# Changing a nanobody against a DUF732 protein

The target is a DUF732 domain-containing protein from Actinomycetes.

Target sequence: MRRHATTVAVLLAAGLALAGCSNSSDTADAKPSPSKTVDKKETFLTAARAAGFKSWIEKPPSDDELADFPSEWCTALNEGHSVDWLFNEGGLYPYGTDWGTKKPEAYQLLVMGVKVYCPKHEGQVKEELRATGEY

Starting nanobody, numbered sequentially along the chain: EVQLVESGGGLVQAGGSLRLSCAASGFTISDASLYWYRQAPGKEREWVAAIMRSGLINYADSVKGRFTISRDNSKNTVYLQMNSLKPEDTAVYYCNVHKLVSDTLPRYYWGQGTQVTVSS

In silico complex, binder last:
């Protein structure tokens, strides 16, 4: 009588249909989100760079330096400050140690930042700038 | 809760020096832009100096070259070194931070101020 129970039928049937799939779906659906909250910094920086300001050709601001300003502008506007205050008494004119922005460029940059970060102030800001005769 | 406490004010002769401190609690100062303002009697509060999140530093023209803003992240403290003081620097000095509590409610936070008096 023969007793042949040799079965080490092992495994290897498995767990492949898993892990790798879940992460790739995020990549395939990586369309730009329309949410301003998620994209505010990137949206602002993209617009600012695309403006092609001549003042930034030789010595451009870093992304971190440039991104300092739009939230600070919006906070000051929410507190009831004018554009004139922002750029004079408020210390929020867009410049740094080794880079600057000419006033017409700074006005455009302010409007870009306000449009993205605090759009409710866009109308007020544009009206104030047009009243100066320099926008 | 955000709190700012100024210290280091006092009476000093013209040409003298003082160092102001602003101890912060309830937030990390490296994540924020911090400002010094001052208010003389009968005047509006005016900006003096800023150290921004990126480390960018700016000064009002009236103090440039005499005042130095700095921060020590390990102590969560901002400083204002004031040299070559003039009688027109006499004011209450305030530390200020803009901290977004949420996307819908950005806020200014102020300390109680420290008096600086410069005698001629």
């Amino acid at each position: 009588m023969r007793r042949h129970a040799t079965t080490v039928a092992v495994l290897l049937a498995a767990g492949l249909a898993l892990a790798g799939c879940s992460n790739s779906s995020d990549t395939a659906d990586a369309k730009p989100s329309p949410s301003k909250t998620v994209d505010k910094k990137e949206t602002f920086l993209t617009a600012a760079r695309a403006a092609g300001f001549k003042s930034w050709i030789e010595k451009p601001p870093s992304d971190d330096e440039l991104a300092d300003f739009p939230s600070e502008w919006c906070t000051a506007l929410n507190e009831g400050h004018s554009v004139d205050w922002l750029f004079n008494e408020g210390g929020l004119y867009p410049y740094g140690t080794d880079w600057g922005t000419k006033k017409p460029e700074a006005y455009q940059l302010l409007v870009m930042g306000v449009k993205v970060y605090c759009p409710k102030h866009e109308g007020q800001v544009k009206e104030e700038l047009r009243a100066t005769g320099e926008y | 809760e955000v709190q700012l406490v100024e210290s280091g004010g006092g009476l000093v002769q013209a040409g003298g020096s003082l160092r102001l401190s602003c101890a912060a609690s309830g937030f990390t100062i490296s994540d924020a832009s911090l400002y010094w303002y001052r208010q003389a009697p009968g005047k509006e509060r005016e900006w003096v100096a800023a150290i921004m999140r990126s480390g960018l530093i700016n000064y009002a023209d009236s103090v440039k070259g005499r005042f130095t803003i700095s921060r020590d992240n390990s102590k969560n403290t901002v400083y204002l070194q004031m040299n070559s003081l003039k009688p027109e620097d006499t004011a209450v000095y305030y530390c200020n931070v803009h901290k977004l509590v949420s996307d819908t409610l950005p806020r200014y936070y102020w300390g109680q101020g420290t008096q600086v008096t410069v005698s001629s």

All structures and effects on binding described here are computed predictions, not laboratory measurements.

## Round 1: L56F

Problem: Is L56F, in the binder's CDR2, worth keeping for binding?

Solution: No, predicted binding declines sharply, so the starting design stays the reference. Leu56 rests against the target's Glu65, Phe69 and Gly96, whereas the phenylalanine variant has no reliable binding pose. The rigid ring may be too bulky here.

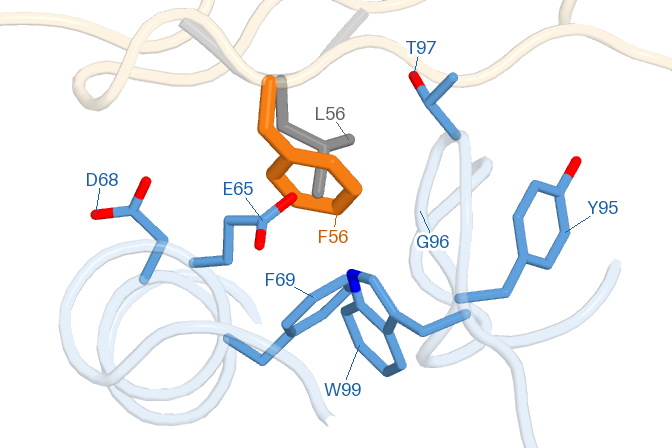
L56F near target Glu65, Phe69 and Gly96, with the old side chain gray, the new one orange and target residues blue. Dashes in these pictures mark polar contacts in a single prediction; the description keeps to bonds found in a majority of the models.

## Round 2: S33R

Problem: Is the CDR1 variant S33R worse at binding than the reference?

Solution: Yes, it is predicted to be far worse. Ser33 only grazes target Glu72, and with arginine the binder cannot be placed with confidence. A positive charge looks attractive beside glutamate, but room is probably lacking. Serine stays.

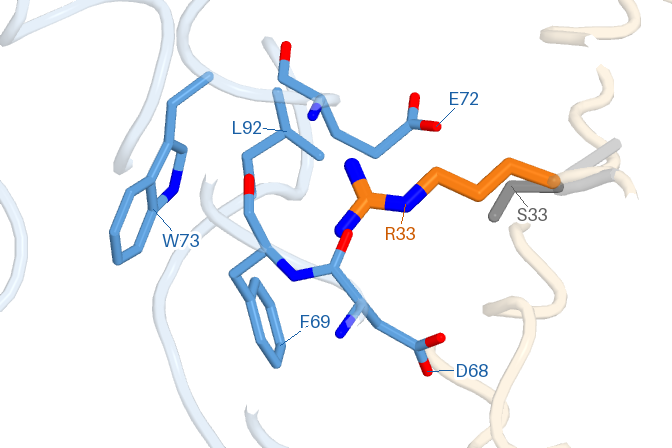
S33R overlaid near target Asp68, Phe69 and Glu72.

## Round 3: L56A

Problem: Is the L56A variant a weaker or stronger partner for the target?

Solution: Much weaker, the prediction suggests, so leucine stays. No dependable complex emerges, perhaps because alanine's methyl group cannot cover the surface that leucine fills between target Glu65, Phe69 and Gly96.

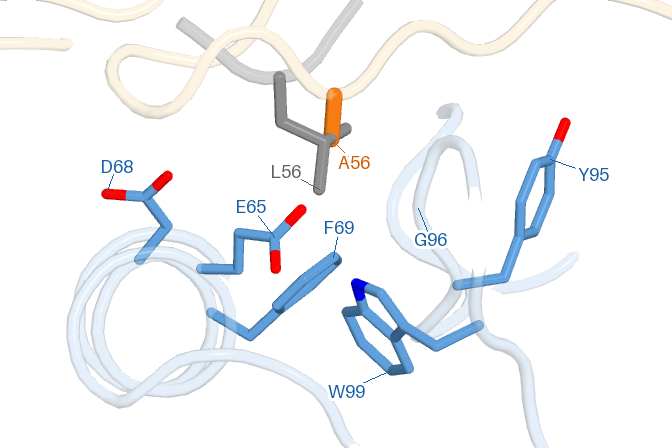
L56A beside target Glu65, Phe69 and Gly96.

## Round 4: D103W

Problem: Does D103W, in CDR3, weaken or strengthen association with the target?

Solution: It weakens the modelled association and is dropped. Neither residue makes a lasting target contact. Elsewhere, binder Trp47 gains contact with target Glu89, and binder Arg53 forms a salt bridge with target Asp68, so the contacts do not explain the decline.

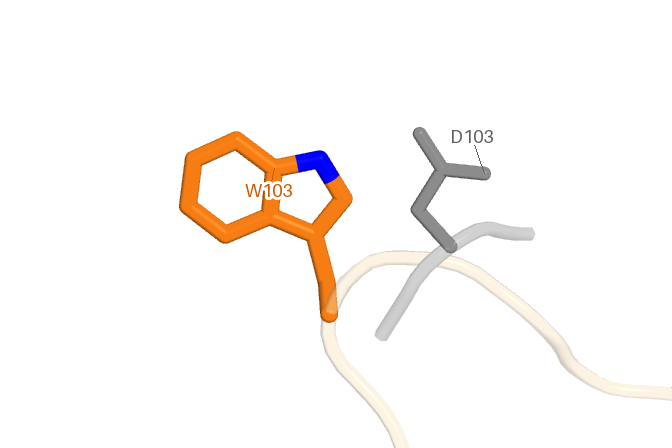
D103W overlaid, with no target residue close enough to draw.

## Round 5: L56S

Problem: Which word fits the L56S variant's binding, stronger or weaker?

Solution: Weaker, by a large predicted margin, so the reference stands. The variant finds no convincing pose. Small, polar serine presumably cannot replace leucine's nonpolar packing against target Phe69 and its surroundings.

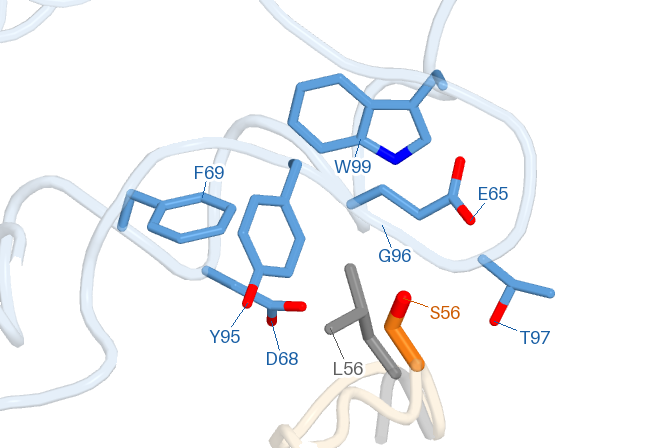
L56S beside target Glu65, Phe69 and Gly96.

## Round 6: S33R+S54T+L56F

Problem: Would S33R+S54T+L56F be worth adopting for binding?

Solution: No, computed binding falls steeply, and the pose becomes uncertain. In the reference, Ser54 of CDR2 touches target Asp64 and hydrogen-bonds to target Asp68. S33R and L56F each do heavy damage alone, so threonine's own effect is unknown.

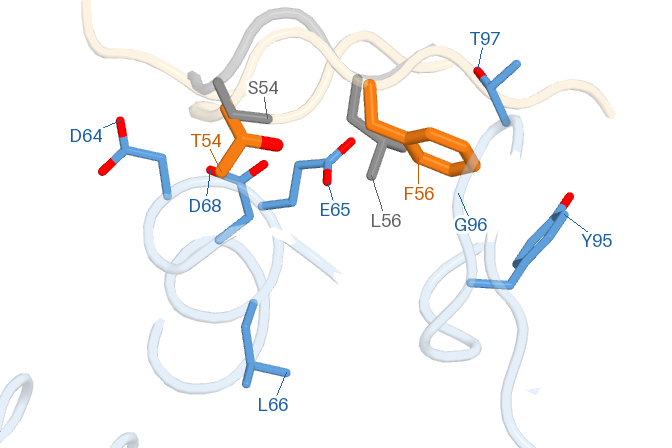
L56F and S54T overlaid near target Asp64, Glu65 and Asp68.

## Round 7: Y59I

Problem: Does the CDR2 variant Y59I bind less well than the reference?

Solution: Yes, its predicted binding is worse, and tyrosine stays. Both residues only brush target Tyr95, leaving no clear explanation in the contacts.

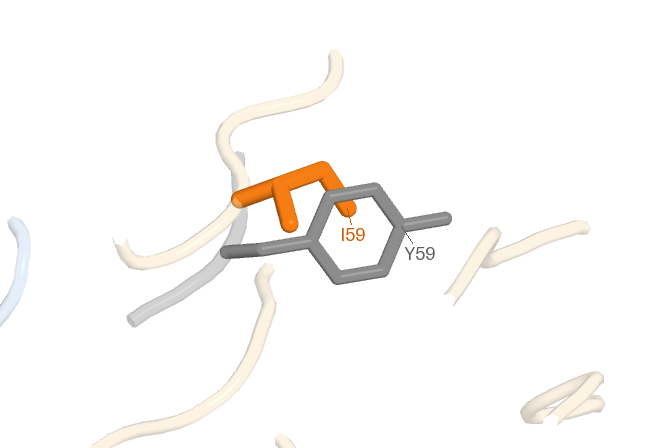
Y59I, with no target residue near enough to show.

## Round 8: N58V

Problem: Does N58V, in CDR2, make the binder a weaker or stronger partner?

Solution: A far weaker one, as modelled, so it is set aside. Asn58 lies against target Tyr95, while the valine variant has no trustworthy placement. A short, branched, nonpolar side chain may suit this spot poorly.

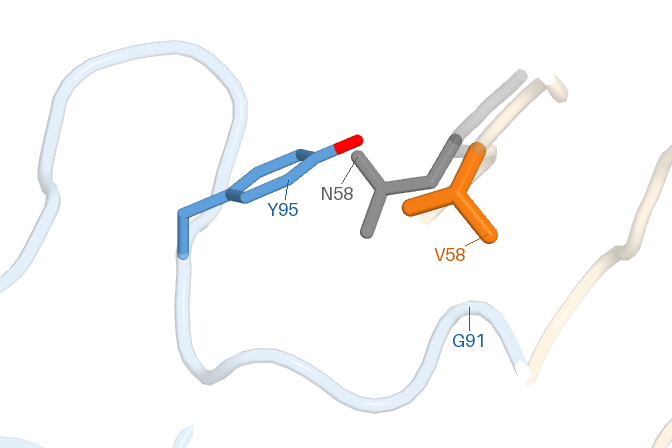
N58V near target Gly91 and Tyr95.

## Round 9: S54G+H98R+L100S

Problem: Does S54G+H98R+L100S strengthen or weaken the association?

Solution: It greatly weakens the predicted association, and the reference stands. Binder Ser54 hydrogen-bonds to target Asp68. In CDR3, His98 hydrogen-bonds to target Glu72 and touches target Thr75, which binder Leu100 skims. The variant has no reliable pose. Disturbing those hydrogen bonds is a plausible cause, though no single change can be blamed.

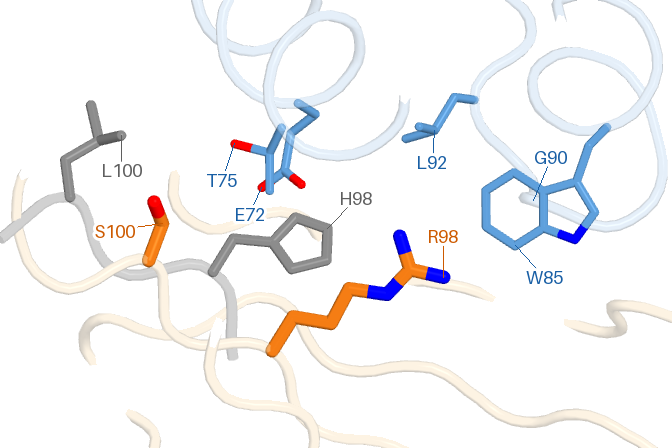
H98R and L100S near target Glu72, Thr75 and Trp85.

## Round 10: S102T+T104S+P106R

Problem: Is binding stronger or weaker with the CDR3 changes S102T+T104S+P106R?

Solution: Stronger, by prediction, and this becomes the reference. Previously, Ser102 and Thr104 have no stable target contact, and Pro106 just brushes target Thr75 and Asn78. Thr102 remains uninvolved, but Ser104 hydrogen-bonds to the target's Lys40 and Tyr117 backbone. Arg106 forms salt bridges with target Asp68 and Glu72, plus hydrogen bonds to target Ser71 and Thr75.

Binder Arg53 also gains a salt bridge to target Asp68, and binder Asp103 meets target Lys40. Better anchoring of CDR3 probably helps, but the changes share the credit.

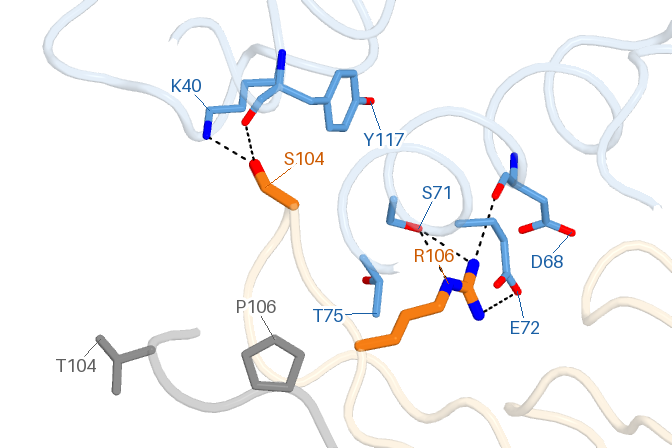
P106R and T104S overlaid among target Lys40, Asp68, Glu72 and Tyr117.

## Round 11: R106N

Problem: Is R106N worth keeping for binding?

Solution: Yes, predicted binding improves, making this the reference. Asn106 gives up arginine's salt bridges but hydrogen-bonds to the side chain and backbone of target Ser71, and adds a side-chain bond to target Thr75. Binder Arg53 switches its salt bridge from target Asp68 to Glu72. A compact, neutral side chain may fit these hydroxyl groups better while freeing the glutamate for Arg53.

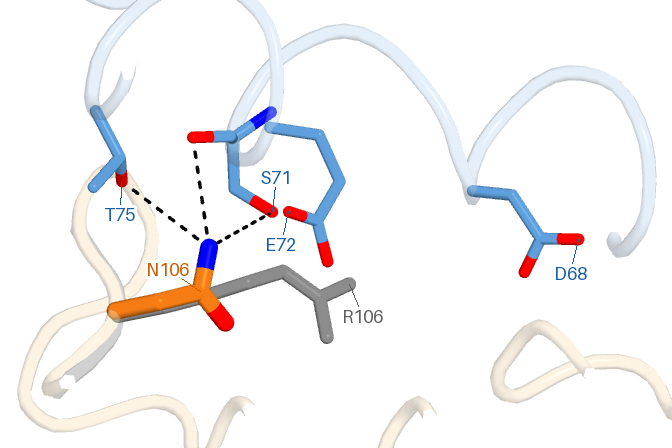
R106N beside target Asp68, Ser71, Glu72 and Thr75.

## Round 12: N58R

Problem: Is the N58R variant worse at binding than the reference?

Solution: No, it is predicted to be better and becomes the reference. Asn58 touches target Tyr95 and hydrogen-bonds to its backbone. Arg58 instead lies along target Phe69 and Tyr95 and bonds to the backbone of target Gly91 and Tyr93. Binder Leu56 gains target Thr97, while binder Ser54 loses target Glu65. Arginine seems to supply both reach and hydrogen-bond donors, which valine's side chain lacks.

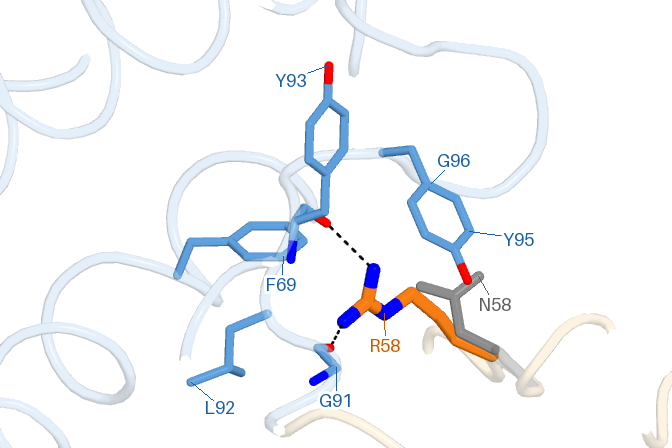
N58R among target Phe69, Gly91, Tyr93 and Tyr95.

## Round 13: N106H

Problem: Is the N106H variant a weaker or stronger partner?

Solution: Apparently neither: computed binding is about equal, and asparagine stays. His106 keeps hydrogen bonds to target Ser71 and, through its own backbone, Thr75. New packing against target Glu72, and between binder Leu105 and target Thr75, may offset the hydrogen bonds it loses.

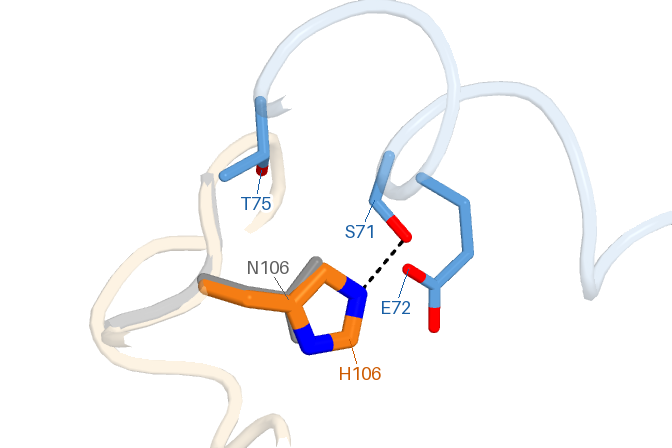
N106H beside target Ser71, Glu72 and Thr75.

## Round 14: S33I+L100P+S104R

Problem: Does S33I+L100P+S104R weaken or strengthen the association?

Solution: It severely weakens the modelled association and is discarded. Ile33 touches target Glu72 without the hydrogen bond that Ser33 now makes. Pro100 loses leucine's glancing contact with target Ser71, and Arg104 loses serine's bonds to target Lys40 and Tyr117. The pose shifts, and binder Tyr35, Met52 and Leu105 each lose some packing. Any of the changes could contribute.

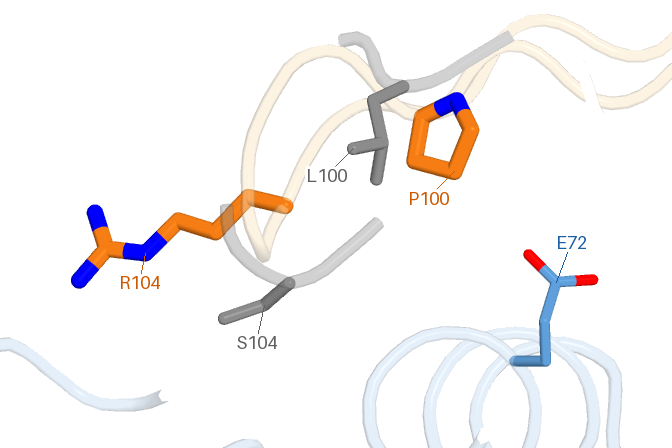
S104R and L100P overlaid, with target Glu72.

## Round 15: R53L+R58Q+L105D

Problem: Which describes binding with R53L+R58Q+L105D, stronger or weaker?

Solution: Much weaker in the prediction, so the reference holds. Leu53 cannot keep the salt bridge to target Glu72. Gln58 holds target Tyr95 but loses Phe69, Gly91 and Tyr93, and Asp105 gives up leucine's contact with target Cys74. Binder Asp103 also loses its salt bridge to target Lys40. Making the binder more negative probably suits this acidic surface poorly, though the individual effects are not separated.

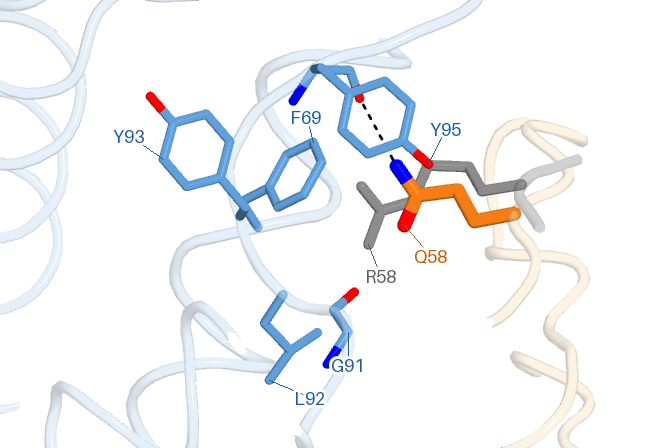
R58Q among target Phe69, Gly91, Tyr93 and Tyr95.

## Round 16: Y108Q

Problem: Would Y108Q, in CDR3, be worth adopting?

Solution: Not especially; predicted binding barely changes, and tyrosine stays. Tyr108 rests against target Thr75 and Glu79. Glutamine keeps the former contact and hydrogen-bonds to the latter, while binder Tyr59 loses a backbone bond to target Tyr95. The gains and losses appear to balance.

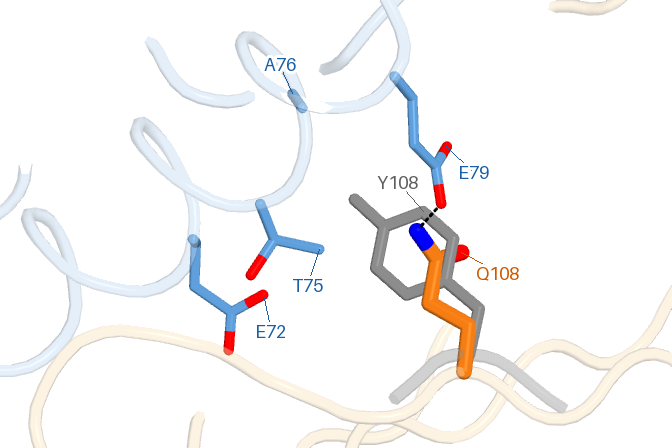
Y108Q near target Thr75 and Glu79.

## Round 17: S33K

Problem: Is the S33K variant worse at binding than the reference?

Solution: Yes, it is computed to be far worse, and serine stays. Lys33 replaces serine's hydrogen bond to target Glu72 with a salt bridge and reaches target Asp68. Although binder Ser54 regains target Glu65, packing is lost between binder Tyr35 and target Glu72, and between binder Leu105 and target Cys74. As with arginine, bulk here probably costs more than charge repays.

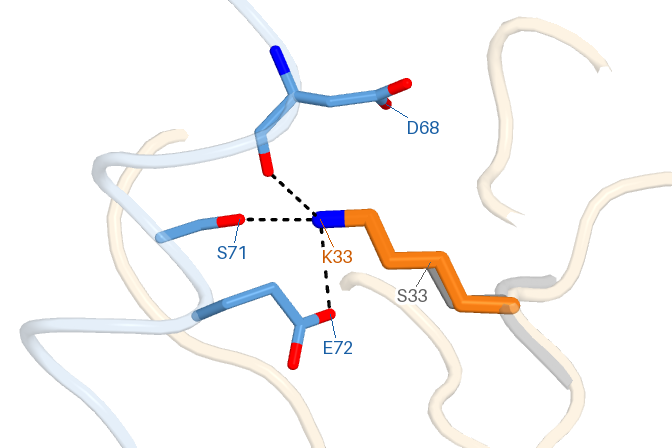
S33K beside target Asp68, Ser71 and Glu72.

## The design with N58R+S102T+T104S+P106N

The reference from round 12 is the best overall, with a confidently modelled interface and far better predicted binding than the start.

Final sequence: EVQLVESGGGLVQAGGSLRLSCAASGFTISDASLYWYRQAPGKEREWVAAIMRSGLIRYADSVKGRFTISRDNSKNTVYLQMNSLKPEDTAVYYCNVHKLVTDSLNRYYWGQGTQVTVSS

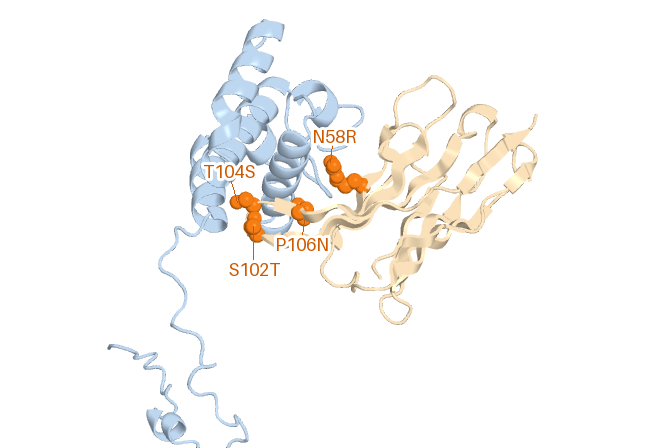
The final complex, with the target pale blue, the binder pale orange and the side chains of N58R+S102T+T104S+P106N as orange spheres.

The predictions favor a binder that meets the target's Asp68 and Glu72 with polar groups, here Ser33, Tyr35, Arg53, Ser54 and His98. In CDR2 they favor leucine's intermediate, nonpolar shape at 56 and arginine at 58, which spans target aromatic rings to reach loop backbone. In CDR3 they favor asparagine or histidine at 106, facing target Ser71 and Thr75. Binder Ser104 appears useful against target Lys40 and Tyr117, though it is never tested alone, and position 108 accepts tyrosine or glutamine.

They disfavor long side chains at binder position 33, phenylalanine or small residues at 56, valine at 58, isoleucine at 59 and tryptophan at 103. Even on this acidic surface, added positive charge is expected to help only where the side chain fits.